# Shaping a nanobody against the ribonuclease P protein

A lone phenylalanine sits among the many arginines and lysines of this site on the ribonuclease P protein component from Flavobacteriales. The binder is a nanobody of 121 residues.

Target sequence: MADLRFPREERLKSRTSIGLLFSRNSRSVAESGLRLVWLPAPEPLVRGVQVLVAAPKKRFKHAVVRNRVKRLLREAWRMERGTLPDEWLAAQNPKLIGLIYTGEAEPTLSGLRATLRILLDRSTW

Starting nanobody: EVQLVESGGGLVQPGGSLRLSCAASGRISSDYTLGWFRQAPGKGRELVASIPVSDGRTYYPDSVEGRFTISRDNAKRMVYLQMNSLRAEDTAVYYCAAWRIDPDGDFDEYWGQGTQVTVSS

Folding the sequences together gives this model.
């Protein structure tokens, strides 16, 4: 079985790339307080994808809570990404991806996984 | 807490111009981006202009580049969208927005209530 960890090379950390994700005509779908945002990366990526997970400061004022939400988002991504076509994540088709939690209450892992699966099935990328 | 109020929408003929204004209140730190989105009936929200507070580097999608200009006046706490050479497809509700997301994934966004722009052909 493949290792389900979230590799460091797939973490979107560049301020420039984060700006592109939210300042371009990105595609997005949303369900039950989770928003999936994506666009083609302007540069090649080592692993074909970089993913940002985000939690709102307005809703979750304590950093420890936001960090827990972000950890759950990464874990949900790691577990559900295996359902995507190989070509979607290939290095020749690089993507910047955002997983943005907008719900009012702290999510559960099972809830995020179920919602993320719905969003991935809708996204066709 | 940030509040945004748009004004300046209205009815205009194709080829015409409008200037939208957005009054911002509250504290907006230098790591925010200010911008304008639009939403036509039955469509999702589309970014049409943005300007980061810190460096002022504007962004426009291809659909409006060369026709729309975003600007800001920090002293008056205003954000503007100058819209020239308007087309019927520019008809939408226009929203002022302020947002930030950092590399750690902490995220804020604020939206105005919107102002209608109608381009009559």

All structures and outcomes here are computed from models of the interface, and none is measured. Residues are numbered sequentially along each chain, without an antibody numbering scheme. Each round alters the baseline, the best design so far, and is compared with it.

## Round 1: D106S

Binder D106, in CDR3, lies against target K57 and R66 and forms salt bridges with R66 and K70. Replacing it with serine is computed to be unfavorable. The variant has no reliable placement on the target, probably because a short, neutral side chain cannot pair with those positive charges.

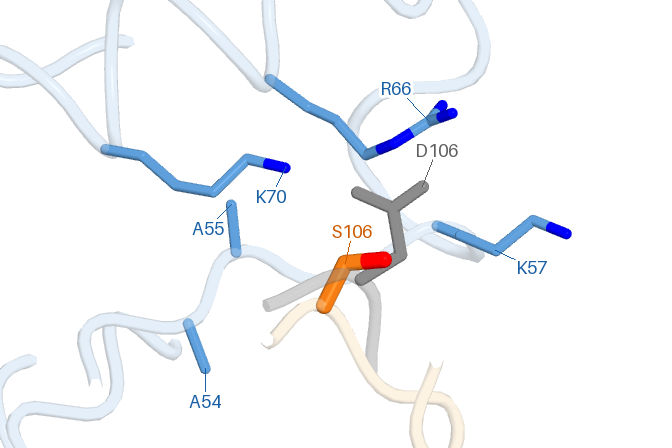
D106S laid onto the baseline's pose near target K57, R66 and K70, with the old side chain gray, the new one orange and target residues blue. These views use one predicted model apiece and draw its polar contacts as dashes; the description keeps to bonds found in a majority of the models.

## Round 2: S50A + R100Y

Binder S50, in CDR2, has no consistent target contact, while R100, in CDR3, sits near the like charge of target K57. The pair is computed to be neutral, so the baseline stays. Neither new residue engages the target, and binder I101 and P103 lose contact with target A54 and R15, respectively. Those losses may cancel any relief from repulsion.

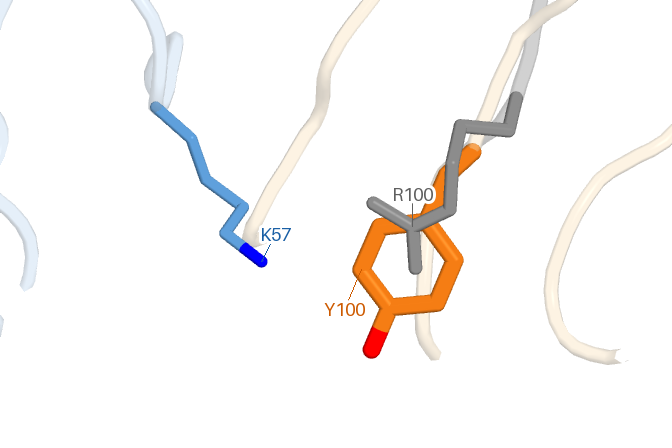
R100Y beside target K57.

## Round 3: I101F + D108G

In CDR3, I101 nestles against target F22, L52 and A54, and D108 rests on target K57. Together the changes are computed to be unfavorable, and the model cannot settle on a pose. A phenyl ring may crowd the hydrophobic patch, or glycine may loosen the loop while removing a helpful charge.

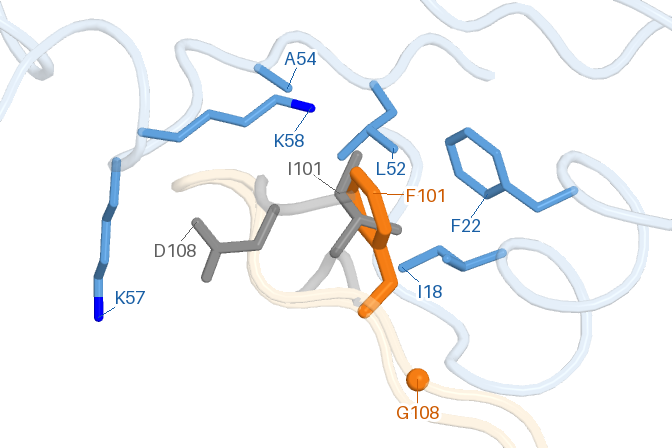
I101F and D108G with target F22, L52, A54 and K57.

## Round 4: P103Y + F107R

Binder P103 touches target R15 and I18. Binder F107 covers target A55, P56 and I100, and its backbone hydrogen-bonds to those of A55 and K57. The computed effect is unfavorable, with no dependable pose. Arginine plausibly suits this nonpolar patch poorly, though losing the rigid proline could matter as much.

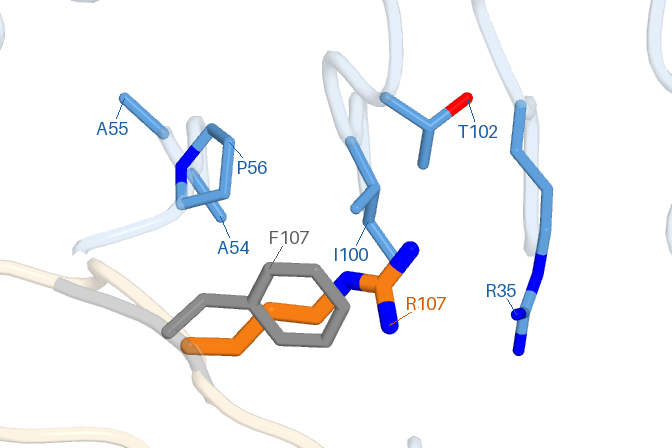
F107R laid onto the baseline's pose near target A55, P56 and I100.

## Round 5: S54R + F107Y

Binder S54, in CDR2, makes no lasting contact, and F107 lies on the patch just described. This combination is computed to be favorable and becomes the baseline.

Y107 keeps the old contacts, adds target A54 and Y101, and hydrogen-bonds to the Y101 backbone. Binder R54 lands near the like charge of target R15, and binder I101 loses target A54. The tyrosine's new bond is a plausible source of the gain, but neither change is tested alone.

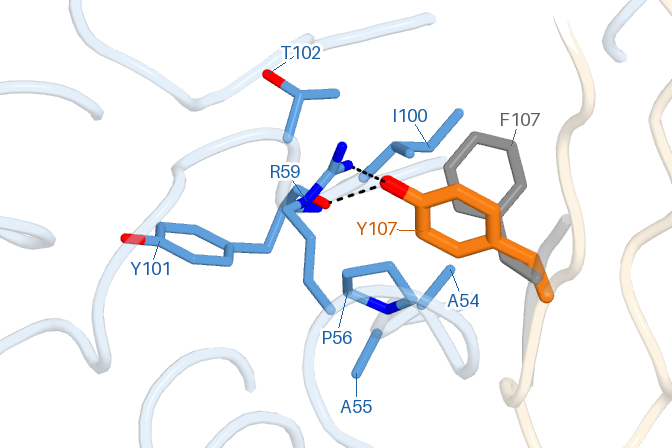
F107Y among target A54, A55, P56, I100 and Y101.

## Round 6: Y32A + R54E + Y107L

Binder Y32, in CDR1, has no regular contact, R54 neighbors target R15, and Y107 spans target A54, A55, P56, I100 and Y101. The trio is computed to be unfavorable.

A32 and E54 engage nothing. L107 retains the two backbone bonds but otherwise touches only target P56, and binder I101 loses target I18. Reduced packing may contribute, although the other two changes could also be responsible.

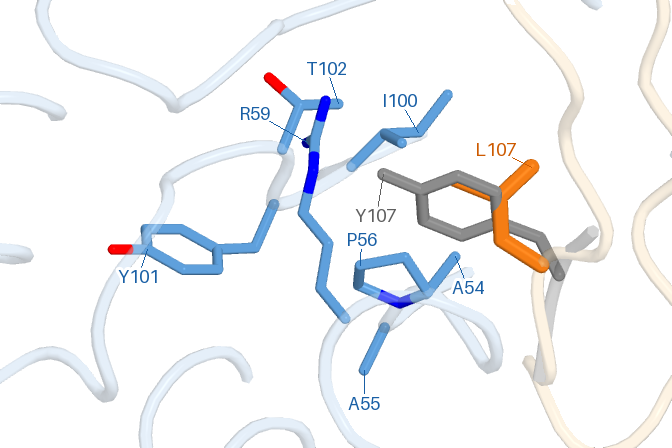
Y107L near target A55, P56, I100 and Y101.

## Round 7: Y107W

Binder Y107 combines broad packing with its hydrogen bond to the target Y101 backbone. Tryptophan in its place is computed to be unfavorable. The larger ring keeps the packing and even reaches target T102, but the Y101 bond disappears. Extra bulk apparently does not make up for that bond in this baseline.

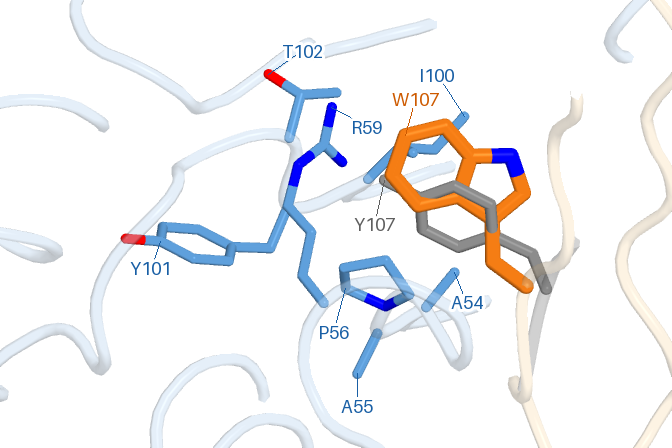
Y107W beside target P56, I100, Y101 and T102.

## Round 8: P52F + D55L + Y107L

Binder P52 and D55, both in CDR2, have no stable contacts, whereas Y107 has its full set. The computed result is favorable, and all three changes enter the baseline.

F52 now lies against T16 and G19 on a target helix, L55 meets T16 and L20, and binder R54 hydrogen-bonds to T16. In CDR3, I101 trades target I18 for A54, and R100 leaves target K57. L107 again keeps only its backbone bonds and target P56. Since it behaves as in round 6, the gain probably comes from the new hydrophobic cover on the helix.

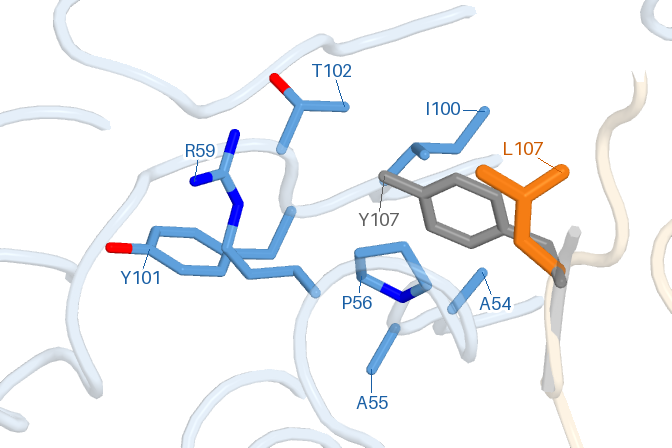
Y107L with target A54, A55, P56, I100 and Y101.

## Round 9: L55K

Binder L55 leans on target T16 and L20. Lysine here is computed to be strongly unfavorable, leaving the pose uncertain. Earlier designs held a pose with aspartate at this position, so lost packing may be only part of the cause. A positive charge facing an already basic surface likely adds to it.

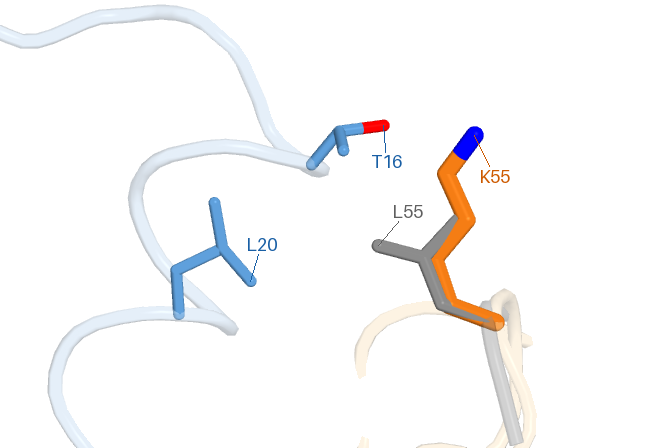
L55K laid onto the baseline's pose by target T16 and L20.

## Round 10: F52L + L55D + D106M

Binder F52 and L55 cover target T16, G19 and L20, while D106 pairs with target R66 and K70. Changing all three is computed to be highly unfavorable, and no trustworthy pose emerges. Round 1 suggests that losing D106 could suffice, but the helix contacts are also at risk.

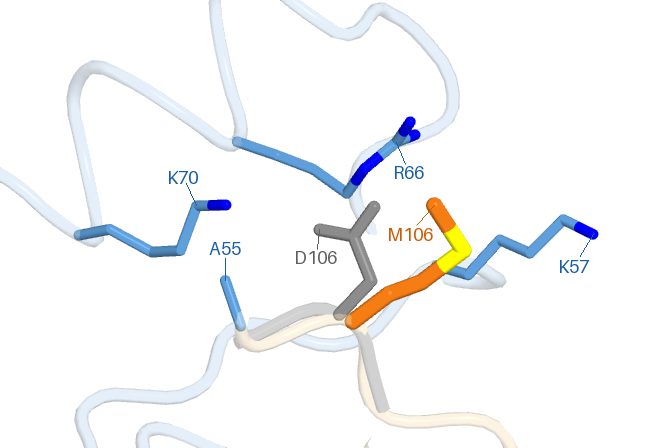
D106M near target K57, R66 and K70.

## Round 11: G105L

The backbone of binder G105 hydrogen-bonds to that of target A55. The computed effect of leucine is sharply unfavorable.

L105 reaches target L52 but loses the backbone bond, and binder I101 parts from target A54 and I100. New contacts form elsewhere, from binder T33 and S50 to target S23 and from binder Y59 to target N25. A side chain here seems to push CDR3 off the target strand.

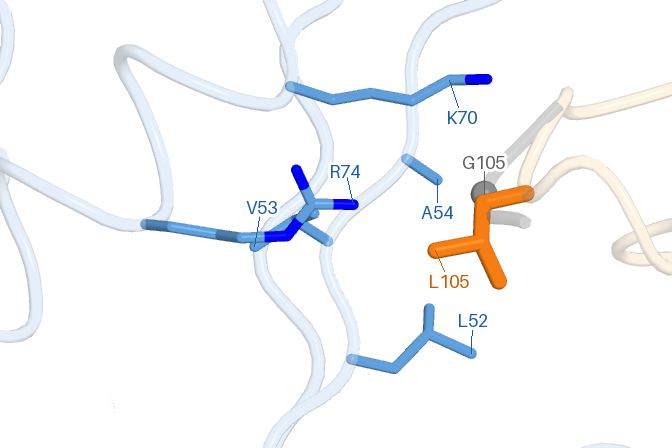
G105L beside target L52, V53 and A54.

## Round 12: F52I

Binder F52 rests on target T16 and G19. Isoleucine is computed to be unfavorable. It keeps G19 but exchanges T16 for S23, and binder R54 loses its hydrogen bond to T16. A flat ring probably covers this stretch of helix better than a shorter, branched side chain.

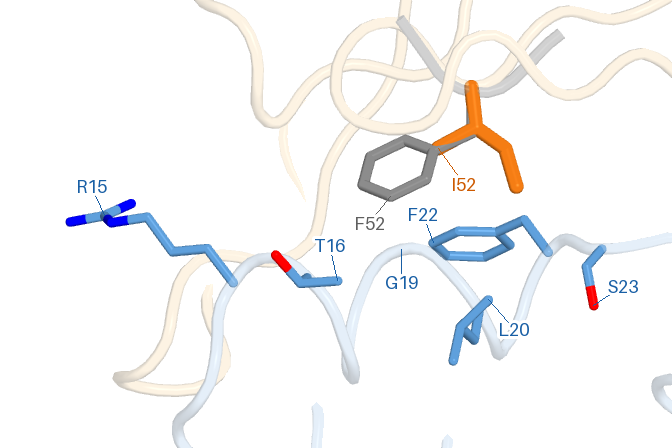
F52I against target T16, G19 and S23.

## Round 13: T58R + E109P

Binder T58, in CDR2, only grazes target R24, and E109, in CDR3, contacts target K58. This pair is computed to be markedly unfavorable, with no convincing placement. Both changes make the binder more positive near basic residues, and proline may also distort the loop.

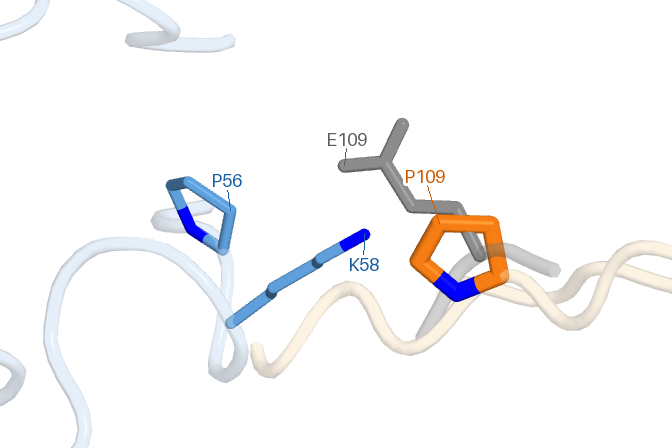
E109P near target P56 and K58.

## Round 14: F52R + R54Y

Binder F52 touches target T16 and G19, and R54 lies against T16 and hydrogen-bonds to it. Computation finds the double change strongly unfavorable.

R52 retains only G19, and Y54 makes no persistent contact. Binder L55 loses T16 too, while binder D108 and E109 lose a salt bridge to target K57 and a contact with K58, respectively. Releasing T16 may unsettle the wider interface.

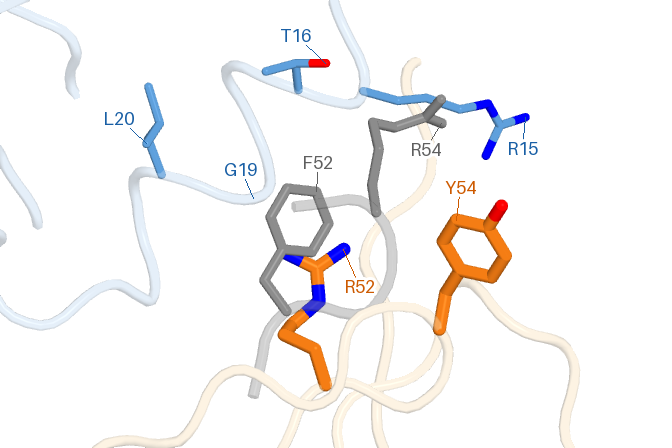
F52R and R54Y along target R15, T16, G19 and L20.

## Round 15: D31N + Y59I + I101V

Binder D31, in CDR1, forms a salt bridge with target R15. In CDR2, Y59 meets target S23 and R24, and in CDR3, I101 touches target F22, L52, A54 and I100. The set is computed to be very unfavorable, and the pose is unresolved. One charge is removed and two side chains shrink, so the cause cannot be singled out.

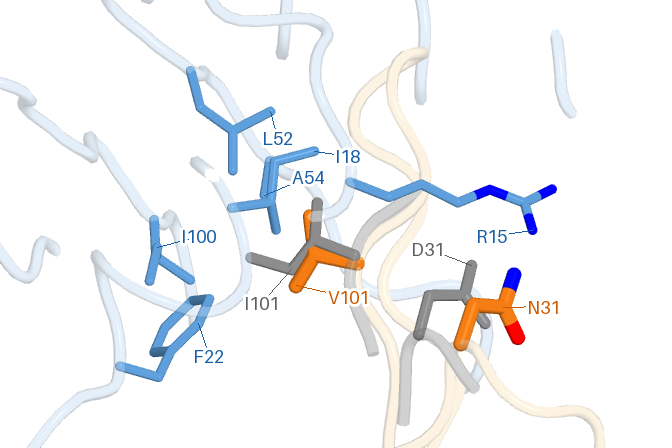
I101V and D31N with target R15, F22, L52, A54 and I100.

## Round 16: R100D + G105A + D106Q

Binder R100 now sits near target R15, G105 bonds to the target A55 backbone, and D106 bridges target R66 and K70. A large unfavorable effect is computed, without a reliable pose. Rounds 1 and 11 point to positions 106 and 105 as likely causes, which could mask any benefit from reversing the charge at 100.

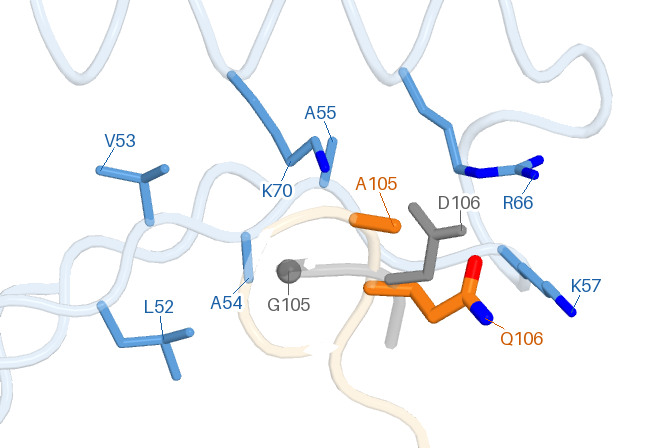
D106Q and G105A near target A55, K57, R66 and K70.

## Round 17: T33N + T58N + P103G

Binder T33, in CDR1, brushes target G19 and F22, and T58 skims target R24. Binder P103 lies against target K13, R15 and I18, with a backbone hydrogen bond to K13. These changes are computed to be strongly unfavorable, and the binder finds no clear position. Glycine may cost both packing and rigidity, though the asparagines could contribute.

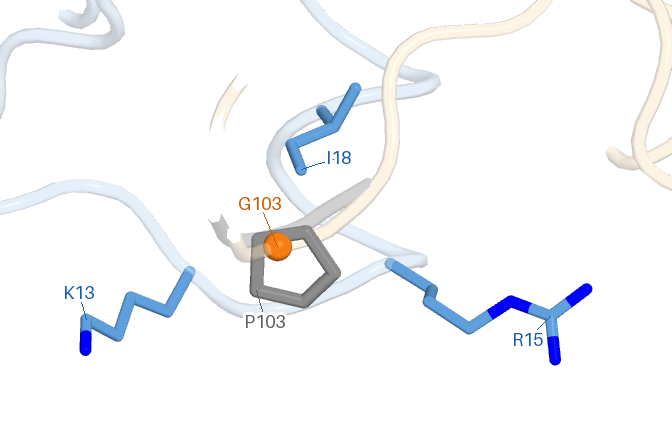
P103G beside target K13, R15 and I18.

## Round 18: T33V

Binder T33 makes only glancing contact with target G19 and F22. Valine, which replaces its hydroxyl with a methyl group, is computed to be strongly favorable and joins the baseline.

V33 settles against target S23. Binder S50 hydrogen-bonds to the S23 backbone, framework L47 reaches target R24, and binder F52 adds target L20, although W99 in CDR3 loses its packing against target F22. A nonpolar group of similar size may seat the helix more snugly. Similar S23 contacts arise in round 11, so they probably help only while CDR3 stays in place.

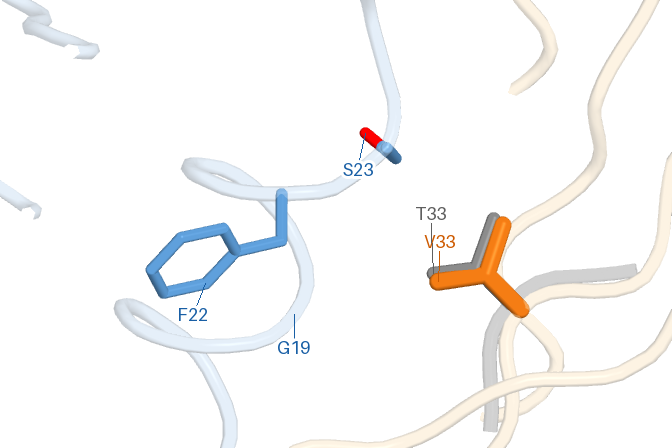
T33V near target G19, F22 and S23.

## What this target wants from a binder

The best design comes from round 18 and carries T33V + P52F + S54R + D55L + F107L relative to the start. Its interface is modelled with confidence and is computed to be far more favorable than the original.

Final nanobody: EVQLVESGGGLVQPGGSLRLSCAASGRISSDYVLGWFRQAPGKGRELVASIFVRLGRTYYPDSVEGRFTISRDNAKRMVYLQMNSLRAEDTAVYYCAAWRIDPDGDLDEYWGQGTQVTVSS

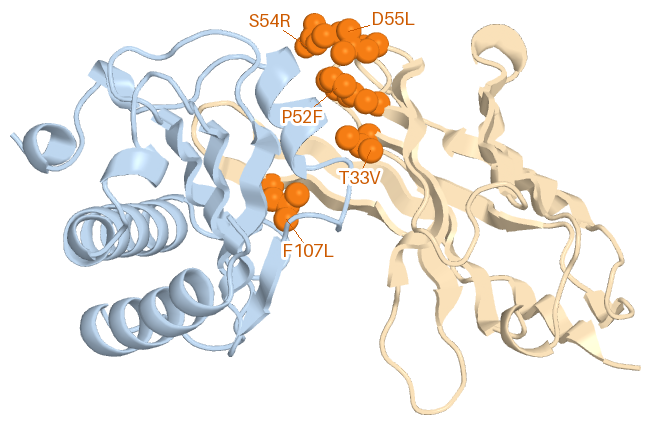
The whole final complex, with the target pale blue, the binder pale orange and side chains that differ from the start as orange spheres.

Along the target surface from T16 to S23, the predictions favor nonpolar binder side chains: a small valine at 33, an aromatic ring at 52 and leucine at 55. Binder R54 supplies a hydrogen bond to target T16.

Against the target strand, they favor keeping binder G105 free of a side chain and preserving the backbone bonds from positions 105 and 107. Position 107 accommodates leucine or tyrosine, with tyrosine preferred to tryptophan. Binder I101 and P103 provide further packing, although neither is changed alone.

For the target's basic residues, the predictions favor acidic partners, most clearly binder D106 against R66 and K70. Binder D31 and D108 also form salt bridges, with target R15 and K57. The changes to avoid are removing the charge at 106, adding bulk at 105, trading the ring at 52 for a branched side chain, and putting a positive charge at 55.